A nanobody at this site on the DUF2057 domain-containing protein from Ferrimonas had to cover strands and loops where aromatic and aliphatic side chains lie among small polar groups. The chemical problem was to shield the greasy surface from water without stranding a polar group or crowding a neighbor.

Target sequence: MKTLFSAMIIATSAFSASAATLSLPSSVWATSLNGEPVSPFASELPIGNGTQVVELRYSELLQLNPEDHEMVTSAPLYLSFNEDGSEQYQLLLPDLEDEQAVRQFAAKPRFTLRSEHGTLTSSQLGLSDMLVAFARMQAQHH

Starting nanobody: QVQLQESGGGLVQPGGSLRLSCAASGTIYALLFMGWYRQAPGKERELVASIMVTGKINYAESVEGRFTISRDNVKNTLYLQMNSLKPEDTAMYYCRDFLYGSWGQGTQVTVSS

Here is the predicted structure of the unmutated complex.
């Protein structure tokens, strides 16, 4: 009767935590991720599992002439999406060719979100629209 | 509301160097979009250097290669390193926060033999 002691090699998997990231354009900065404050200096954000919510602002410096500049800054925008298992996500701007295009975009920003699998569906809401959406969600429980 | 205070100006000979500082306070979003301006006597104020939140930097042509803008987000301080100074660089230098539209009070730089 052969007694096989299987030496169980406990492979301690060193999990290299390769966080998925969202890359931001140079004119876009984040203030929170999933309800937590983030550094606005971060050009890449760690993306976790499930639904992601990022609070964003768009800012562009317009040179009106050599001595005059104006910073155009959007109201906070809430970008919401479901991660798709990609390691790299990218937020993209449309081409903004002049001052009028910049001002119009800042008044109501609309970004393209891309993953390794192509364009990703996202919700992009201002604060007012976010509050309306929450009120509608709460109303459906009654 | 942002408060900005410049320092580091003074009298220097042509070819000399100065480092200007701009200390920011009163906000958690200090230093995101910053610039250095200067105004020489009888001239309009001009943008000399700017730094955006991502670290994108622009210089006026007249100072490119001689001046270096930088920021320290721990100390909430913006810097302008000025090398190879010329008499034409004589001006009052102002730091500006573009997000809030705030100005410092200025620091005088005088370049003369």
């Amino acid at each position: 009767m052969k007694t096989l002691f299987s030496a169980m090699i406990i492979a301690t998997s060193a999990f290299s935590a390769s966080a998925a990231t969202l890359s931001l354009p140079s004119s876009v900065w984040a203030t929170s991720l999933n309800g937590e404050p983030v550094s606005p200096f971060a050009s890449e954000l760690p993306i976790g599992n499930g639904t992601q919510v990022v609070e964003l602002r768009y800012s562009e410096l317009l040179q009106l002439n050599p001595e005059d500049h104006e910073m155009v800054t959007s109201a906070p925008l809430y970008l919401s999406f479901n991660e798709d298992g990609s390691e790299q996500y990218q937020l993209l701007l449309p081409d903004l060719e002049d001052e009028q295009a910049v001002r119009q975009f800042a008044a109501k920003p609309r970004f393209t979100l891309r993953s390794e699998h192509g364009t990703l569906t996202s919700s992009q809401l201002g604060l007012s629209d976010m509050l309306v959406a929450f009120a509608r969600m709460q109303a459906q429980h009654h | 509301q942002v408060q900005l205070q410049e320092s580091g100006g003074g009298l220097v000979q042509p070819g000399g160097s100065l480092r200007l500082s701009c200390a920011a306070s009163g906000t958690i979003y200090a230093l995101l979009f910053m610039g250095w301006y200067r105004q020489a006597p009888g001239k309009e104020r001009e943008l000399v250097a700017s730094i955006m939140v991502t670290g994108k930097i622009n210089y006026a042509e007249s100072v490119e290669g001689r001046f270096t803008i930088s920021r320290d987000n721990v100390k909430n301080t913006l810097y302008l390193q000025m090398n190879s100074l010329k008499p034409e660089d004589t001006a009052m230098y102002y730091c500006r926060d573009f997000l809030y539209g705030s100005w410092g009070q200025g620091t005088q730089v005088t370049v003369s033999s």

Numbering runs sequentially along each chain, not by an antibody scheme. All structures and binding effects were computed rather than measured, so however plausible, they remain predictions.

In the starting model, the binder's CDR1 and CDR2 gathered around target W29 and F41, CDR3 reached target L61, M71 and T73, and the framework met target H69. Each variant was compared with the parent, the best design up to that point.

L99→V in CDR3 was predicted to be severely damaging. Leucine had rested against target W29 and T73, whereas the valine variant yielded no reliable model of the complex. Valine's shorter reach or its branching near the backbone may have suited this spot poorly.

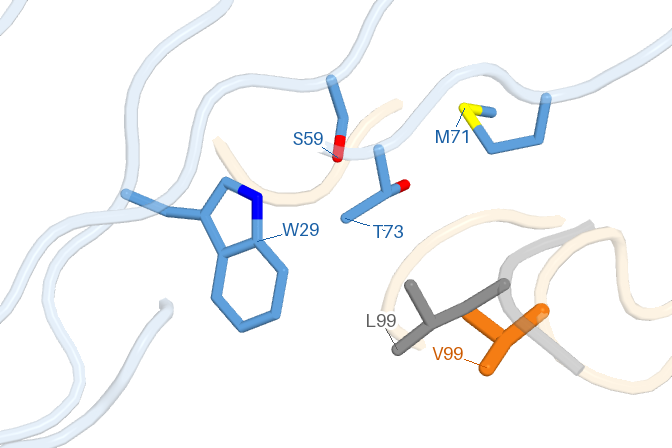
L99→V beside target W29, S59, M71 and T73, with the old side chain gray, the new one orange and target residues blue. In every panel, a dashed line is a polar contact in that particular model; the text follows the consensus of the predictions, so the two can differ.

M52→L in CDR2 was expected to give a weaker binder. Methionine had only grazed target L61 and M71, and leucine made no lasting contact, although binder Y29 picked up target W29. The longer, more flexible methionine perhaps filled this margin better.

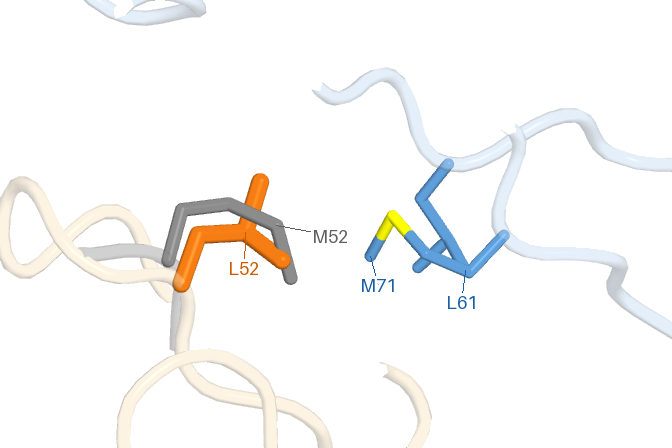
M52→L with target L61 and M71.

Y29→V in CDR1 was predicted to be damaging. The tyrosine had lain against target T31 and P40, and valine held on to neither. An aromatic face pairs well with a proline ring, and valine was probably too short to replace it.

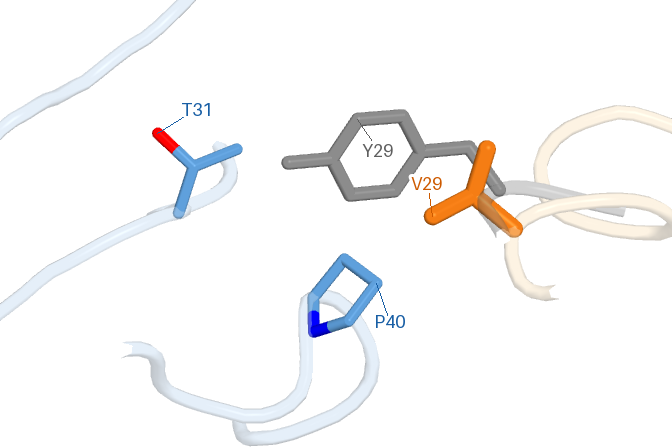
Y29→V near target T31 and P40.

With A30→Y, also in CDR1, the variant was expected to be a weaker binder. Alanine had just brushed target F41, while tyrosine packed against both P40 and F41. Binder Y29, however, lost target T31, suggesting that the added ring disturbed its neighbor.

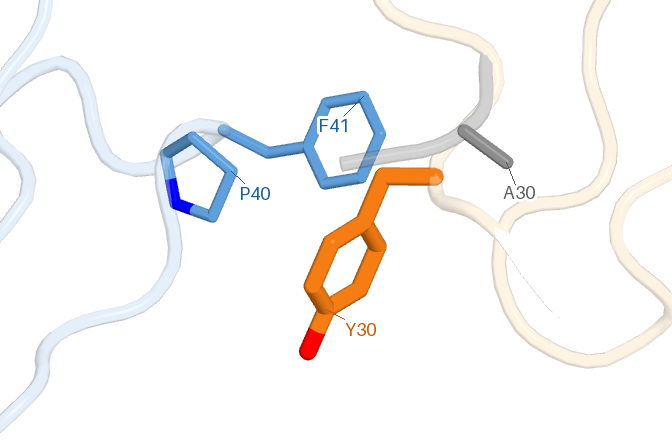
A30→Y alongside target P40 and F41.

The CDR1 edit L32→E was predicted to be highly damaging. Leucine had nestled among target W29, P40 and F41, and with glutamate the complex could not be modelled with confidence. Burying a carboxylate among those nonpolar rings would likely cost it its water without supplying a countercharge.

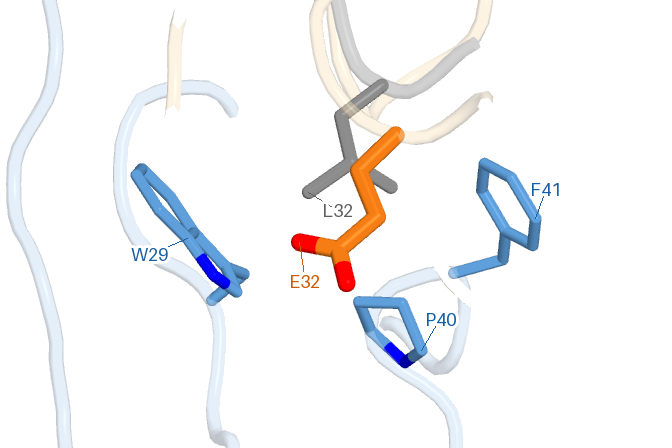
L32→E with target W29, P40 and F41.

R96→P, at the base of CDR3, was expected to make a much weaker binder. Arginine had made only glancing contact with target H69, yet the proline variant had no dependable bound arrangement. Proline restricts the backbone and lacks an amide hydrogen, so it may have distorted the support for the loop.

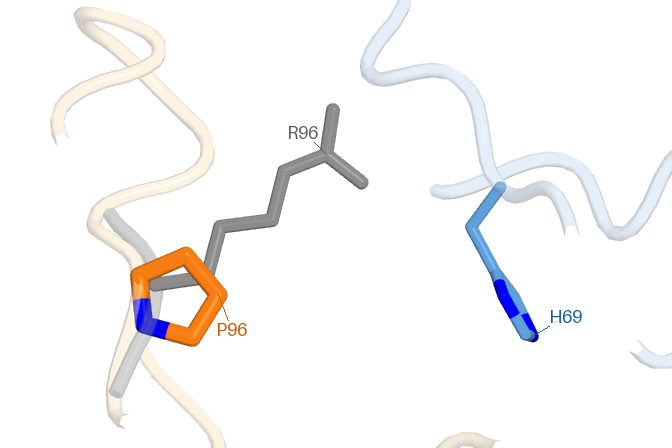
R96→P near target H69.

T54→A in CDR2 was predicted to be advantageous. Alanine kept threonine's contact with target S26, and binder Y29 gained target W29. That gain had also accompanied M52→L, so the contacts did not readily explain the result, though threonine's branched side chain may have fitted awkwardly. This variant became the parent.

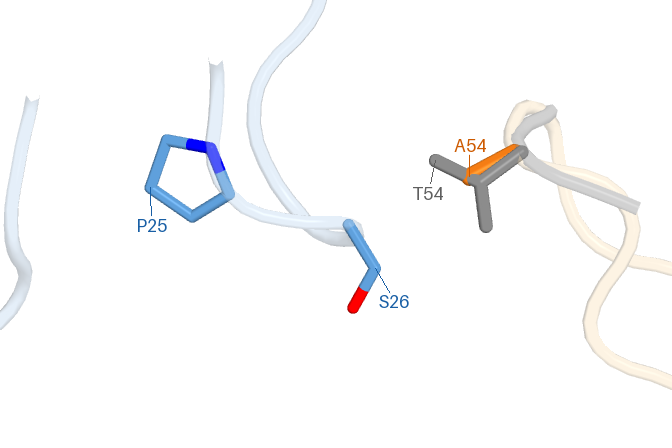
T54→A beside target P25 and S26.

At the same position, A54→H was expected to produce a stronger binder. Where alanine had touched only target S26, histidine packed against S26, W29 and S43 and hydrogen-bonded to the backbone of target V28 and F41. Binder Y29 let go of target W29. A flat ring able to both donate and accept hydrogen bonds plausibly suited this meeting of aromatic surface and exposed backbone. H54 was carried forward in the new parent.

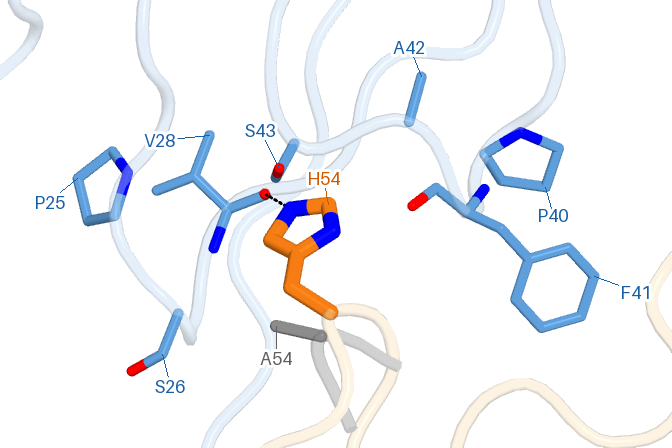
A54→H among target P25, S26, V28, P40, F41, A42 and S43.

L32→F was predicted to be damaging. Phenylalanine retained leucine's contacts with target P40 and F41 but lost W29, while binder V53 gained target P40. Taken with the glutamate result, this suggested that the position needed the right shape as well as nonpolar character.

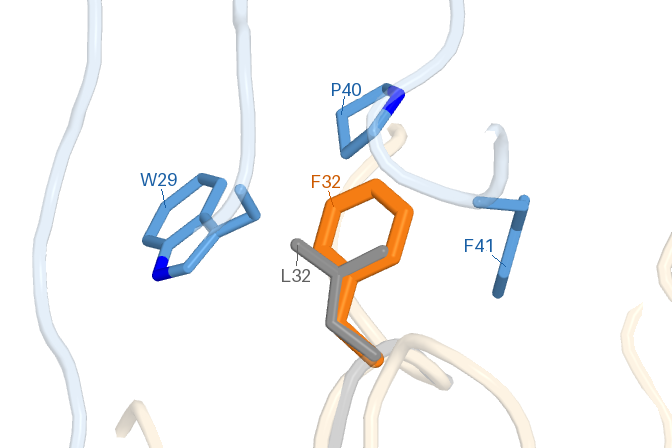
L32→F with target W29, P40 and F41.

F33→I in CDR1 was expected to yield a far weaker binder. Phenylalanine had spanned target W29, S59 and M71, but isoleucine reached only M71, and framework Y37 stopped packing against target H69. A compact aliphatic group apparently could not cover the same stretch of strands.

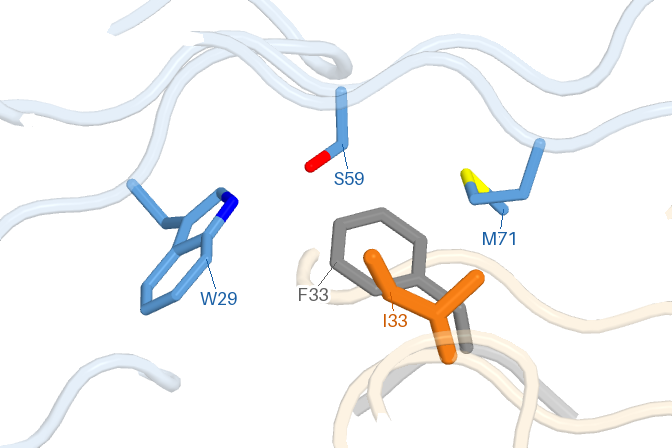
F33→I against target W29, S59 and M71.

The prediction for F33→Y was that it would be damaging, though less so than isoleucine. Tyrosine preserved the packing with target W29, S59 and M71, so the contacts left the loss unexplained. Its hydroxyl may have been crowded or shielded from water without a partner.

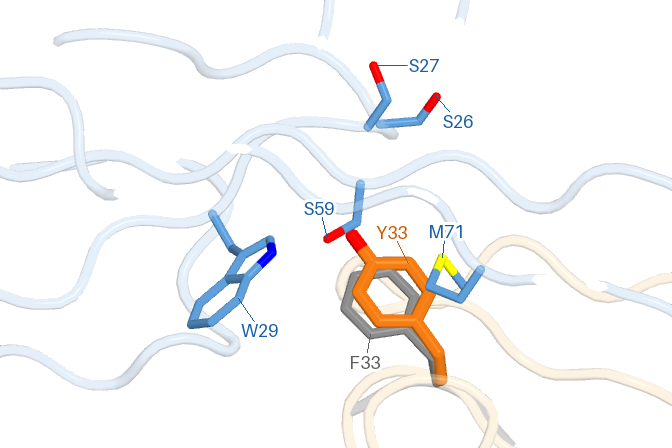
F33→Y with target S26, S27, W29, S59 and M71.

V53→Y in CDR2 was predicted to be very damaging. Tyrosine kept valine's contacts with target W29 and F41, added S26 and V28, and hydrogen-bonded to the backbone of target P25 and V28. Binder Y29 also gained target W29. But binder H54 lost its packing on that tryptophan and its hydrogen bonds to the target backbone. The rings at 53 and 54 seemed to compete for space, and the new contacts evidently did not repay what was displaced.

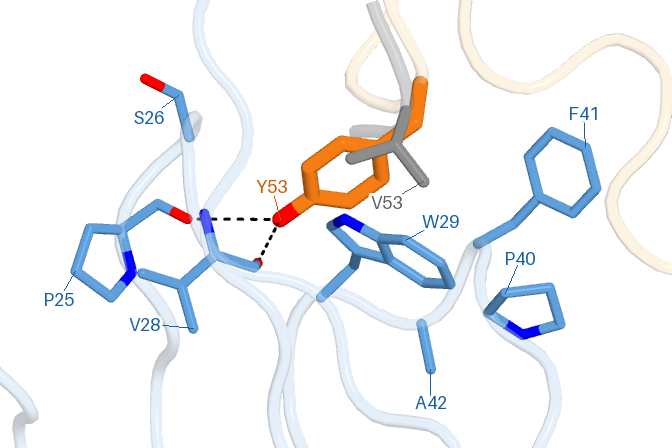
V53→Y among target P25, S26, V28, W29, P40, F41 and A42.

G101→K in CDR3 was predicted to be tolerated, with essentially no change. Glycine had had no persistent contact, and lysine merely skimmed target M71, probably leaving its charge in water. The parent was retained.

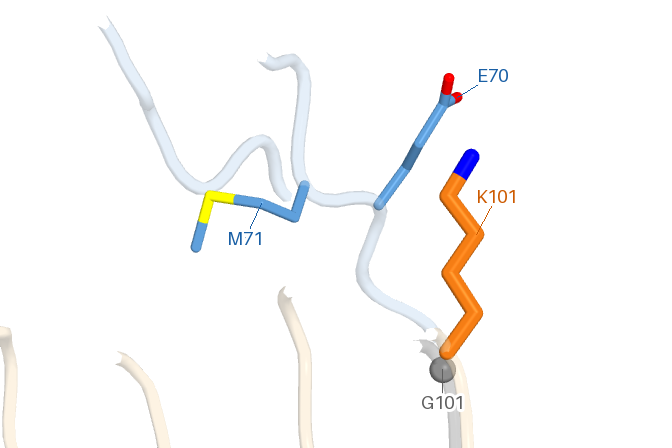
G101→K near target E70 and M71.

F33→L was expected to give a substantially weaker binder. Leucine kept target S59 and M71 but missed W29. Binder M52 gained target S59, E60 and M71, while framework Y37 lost both its hydrogen bond and its packing with target H69, and framework E44 was no longer close to the like charge of target E67. These scattered changes suggested that the nanobody had shifted without the ring to seat it.

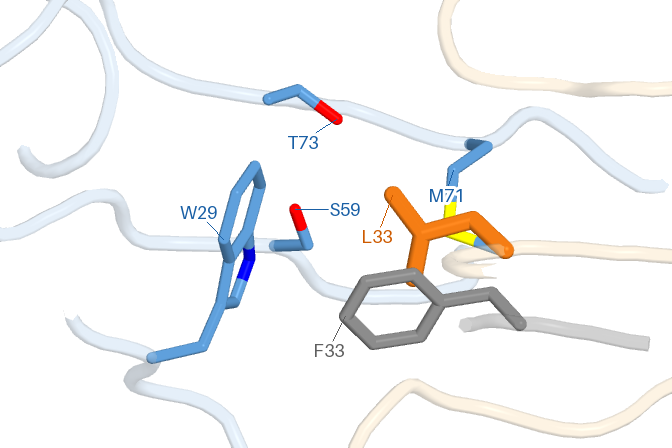
F33→L with target W29, S59, M71 and T73.

L99→R was predicted to be tolerated, leaving the variant about level with the parent, which stayed in place. Arginine lost leucine's contact with target T73 and only brushed W29, while binder Y29 traded target T31 for S39. Leucine's packing therefore seemed dispensable. Valine's earlier result may instead have reflected its short, beta-branched shape, which neither leucine nor arginine shares.

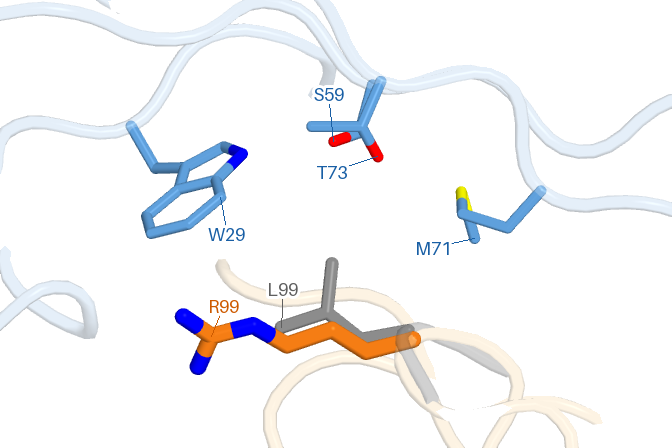
L99→R beside target W29, S59, M71 and T73.

With F33→Q, a much weaker binder was expected. Of phenylalanine's partners, glutamine retained only target M71, and binder L99 also lost target W29. A flexible polar amide appeared to be a poor substitute for a broad nonpolar ring.

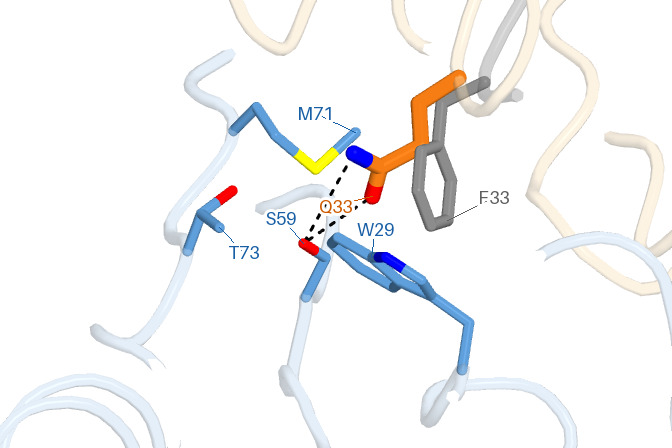
F33→Q with target W29, S59, M71 and T73.

The best design overall differed from the start only by T54→H, reached by way of alanine. It was expected to be a far stronger binder than the starting nanobody, and its interface was modelled with confidence.

Final nanobody: QVQLQESGGGLVQPGGSLRLSCAASGTIYALLFMGWYRQAPGKERELVASIMVHGKINYAESVEGRFTISRDNVKNTLYLQMNSLKPEDTAMYYCRDFLYGSWGQGTQVTVSS

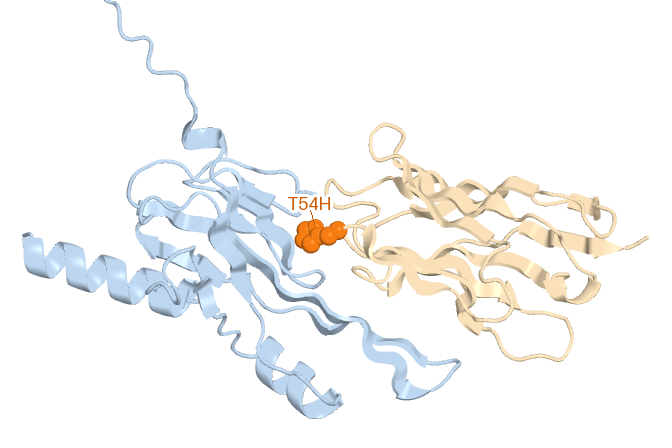
The final complex, with the target pale blue, the binder pale orange and the side chain changed by T54→H as orange spheres.

The predictions favored a closely fitted nonpolar cover over target W29, P40 and F41, extending toward M71. On the binder, that meant phenylalanine at 33, where only the aromatic side chains reached target W29, leucine at 32, tyrosine at 29 and a compact valine at 53. Histidine was favored at 54, where it combined packing with hydrogen bonds to the target backbone. Methionine at 52 and arginine at 96 were preferred to their tested replacements despite scant contact, while 99 and 101 each accepted a long, positively charged side chain. Binder F98 on target L61 and M71, Y37 and L47 on target H69, and R71 and N73 on target F41 completed the interface but were never varied.

The predictions argued against a negative charge at binder position 32, loss of the ring at 29 or 33, an added hydroxyl at 33, bulky aromatics at 30, 32 or 53, proline at 96 and valine at 99. Added contact was favored when it left the neighboring side chains' main interactions intact.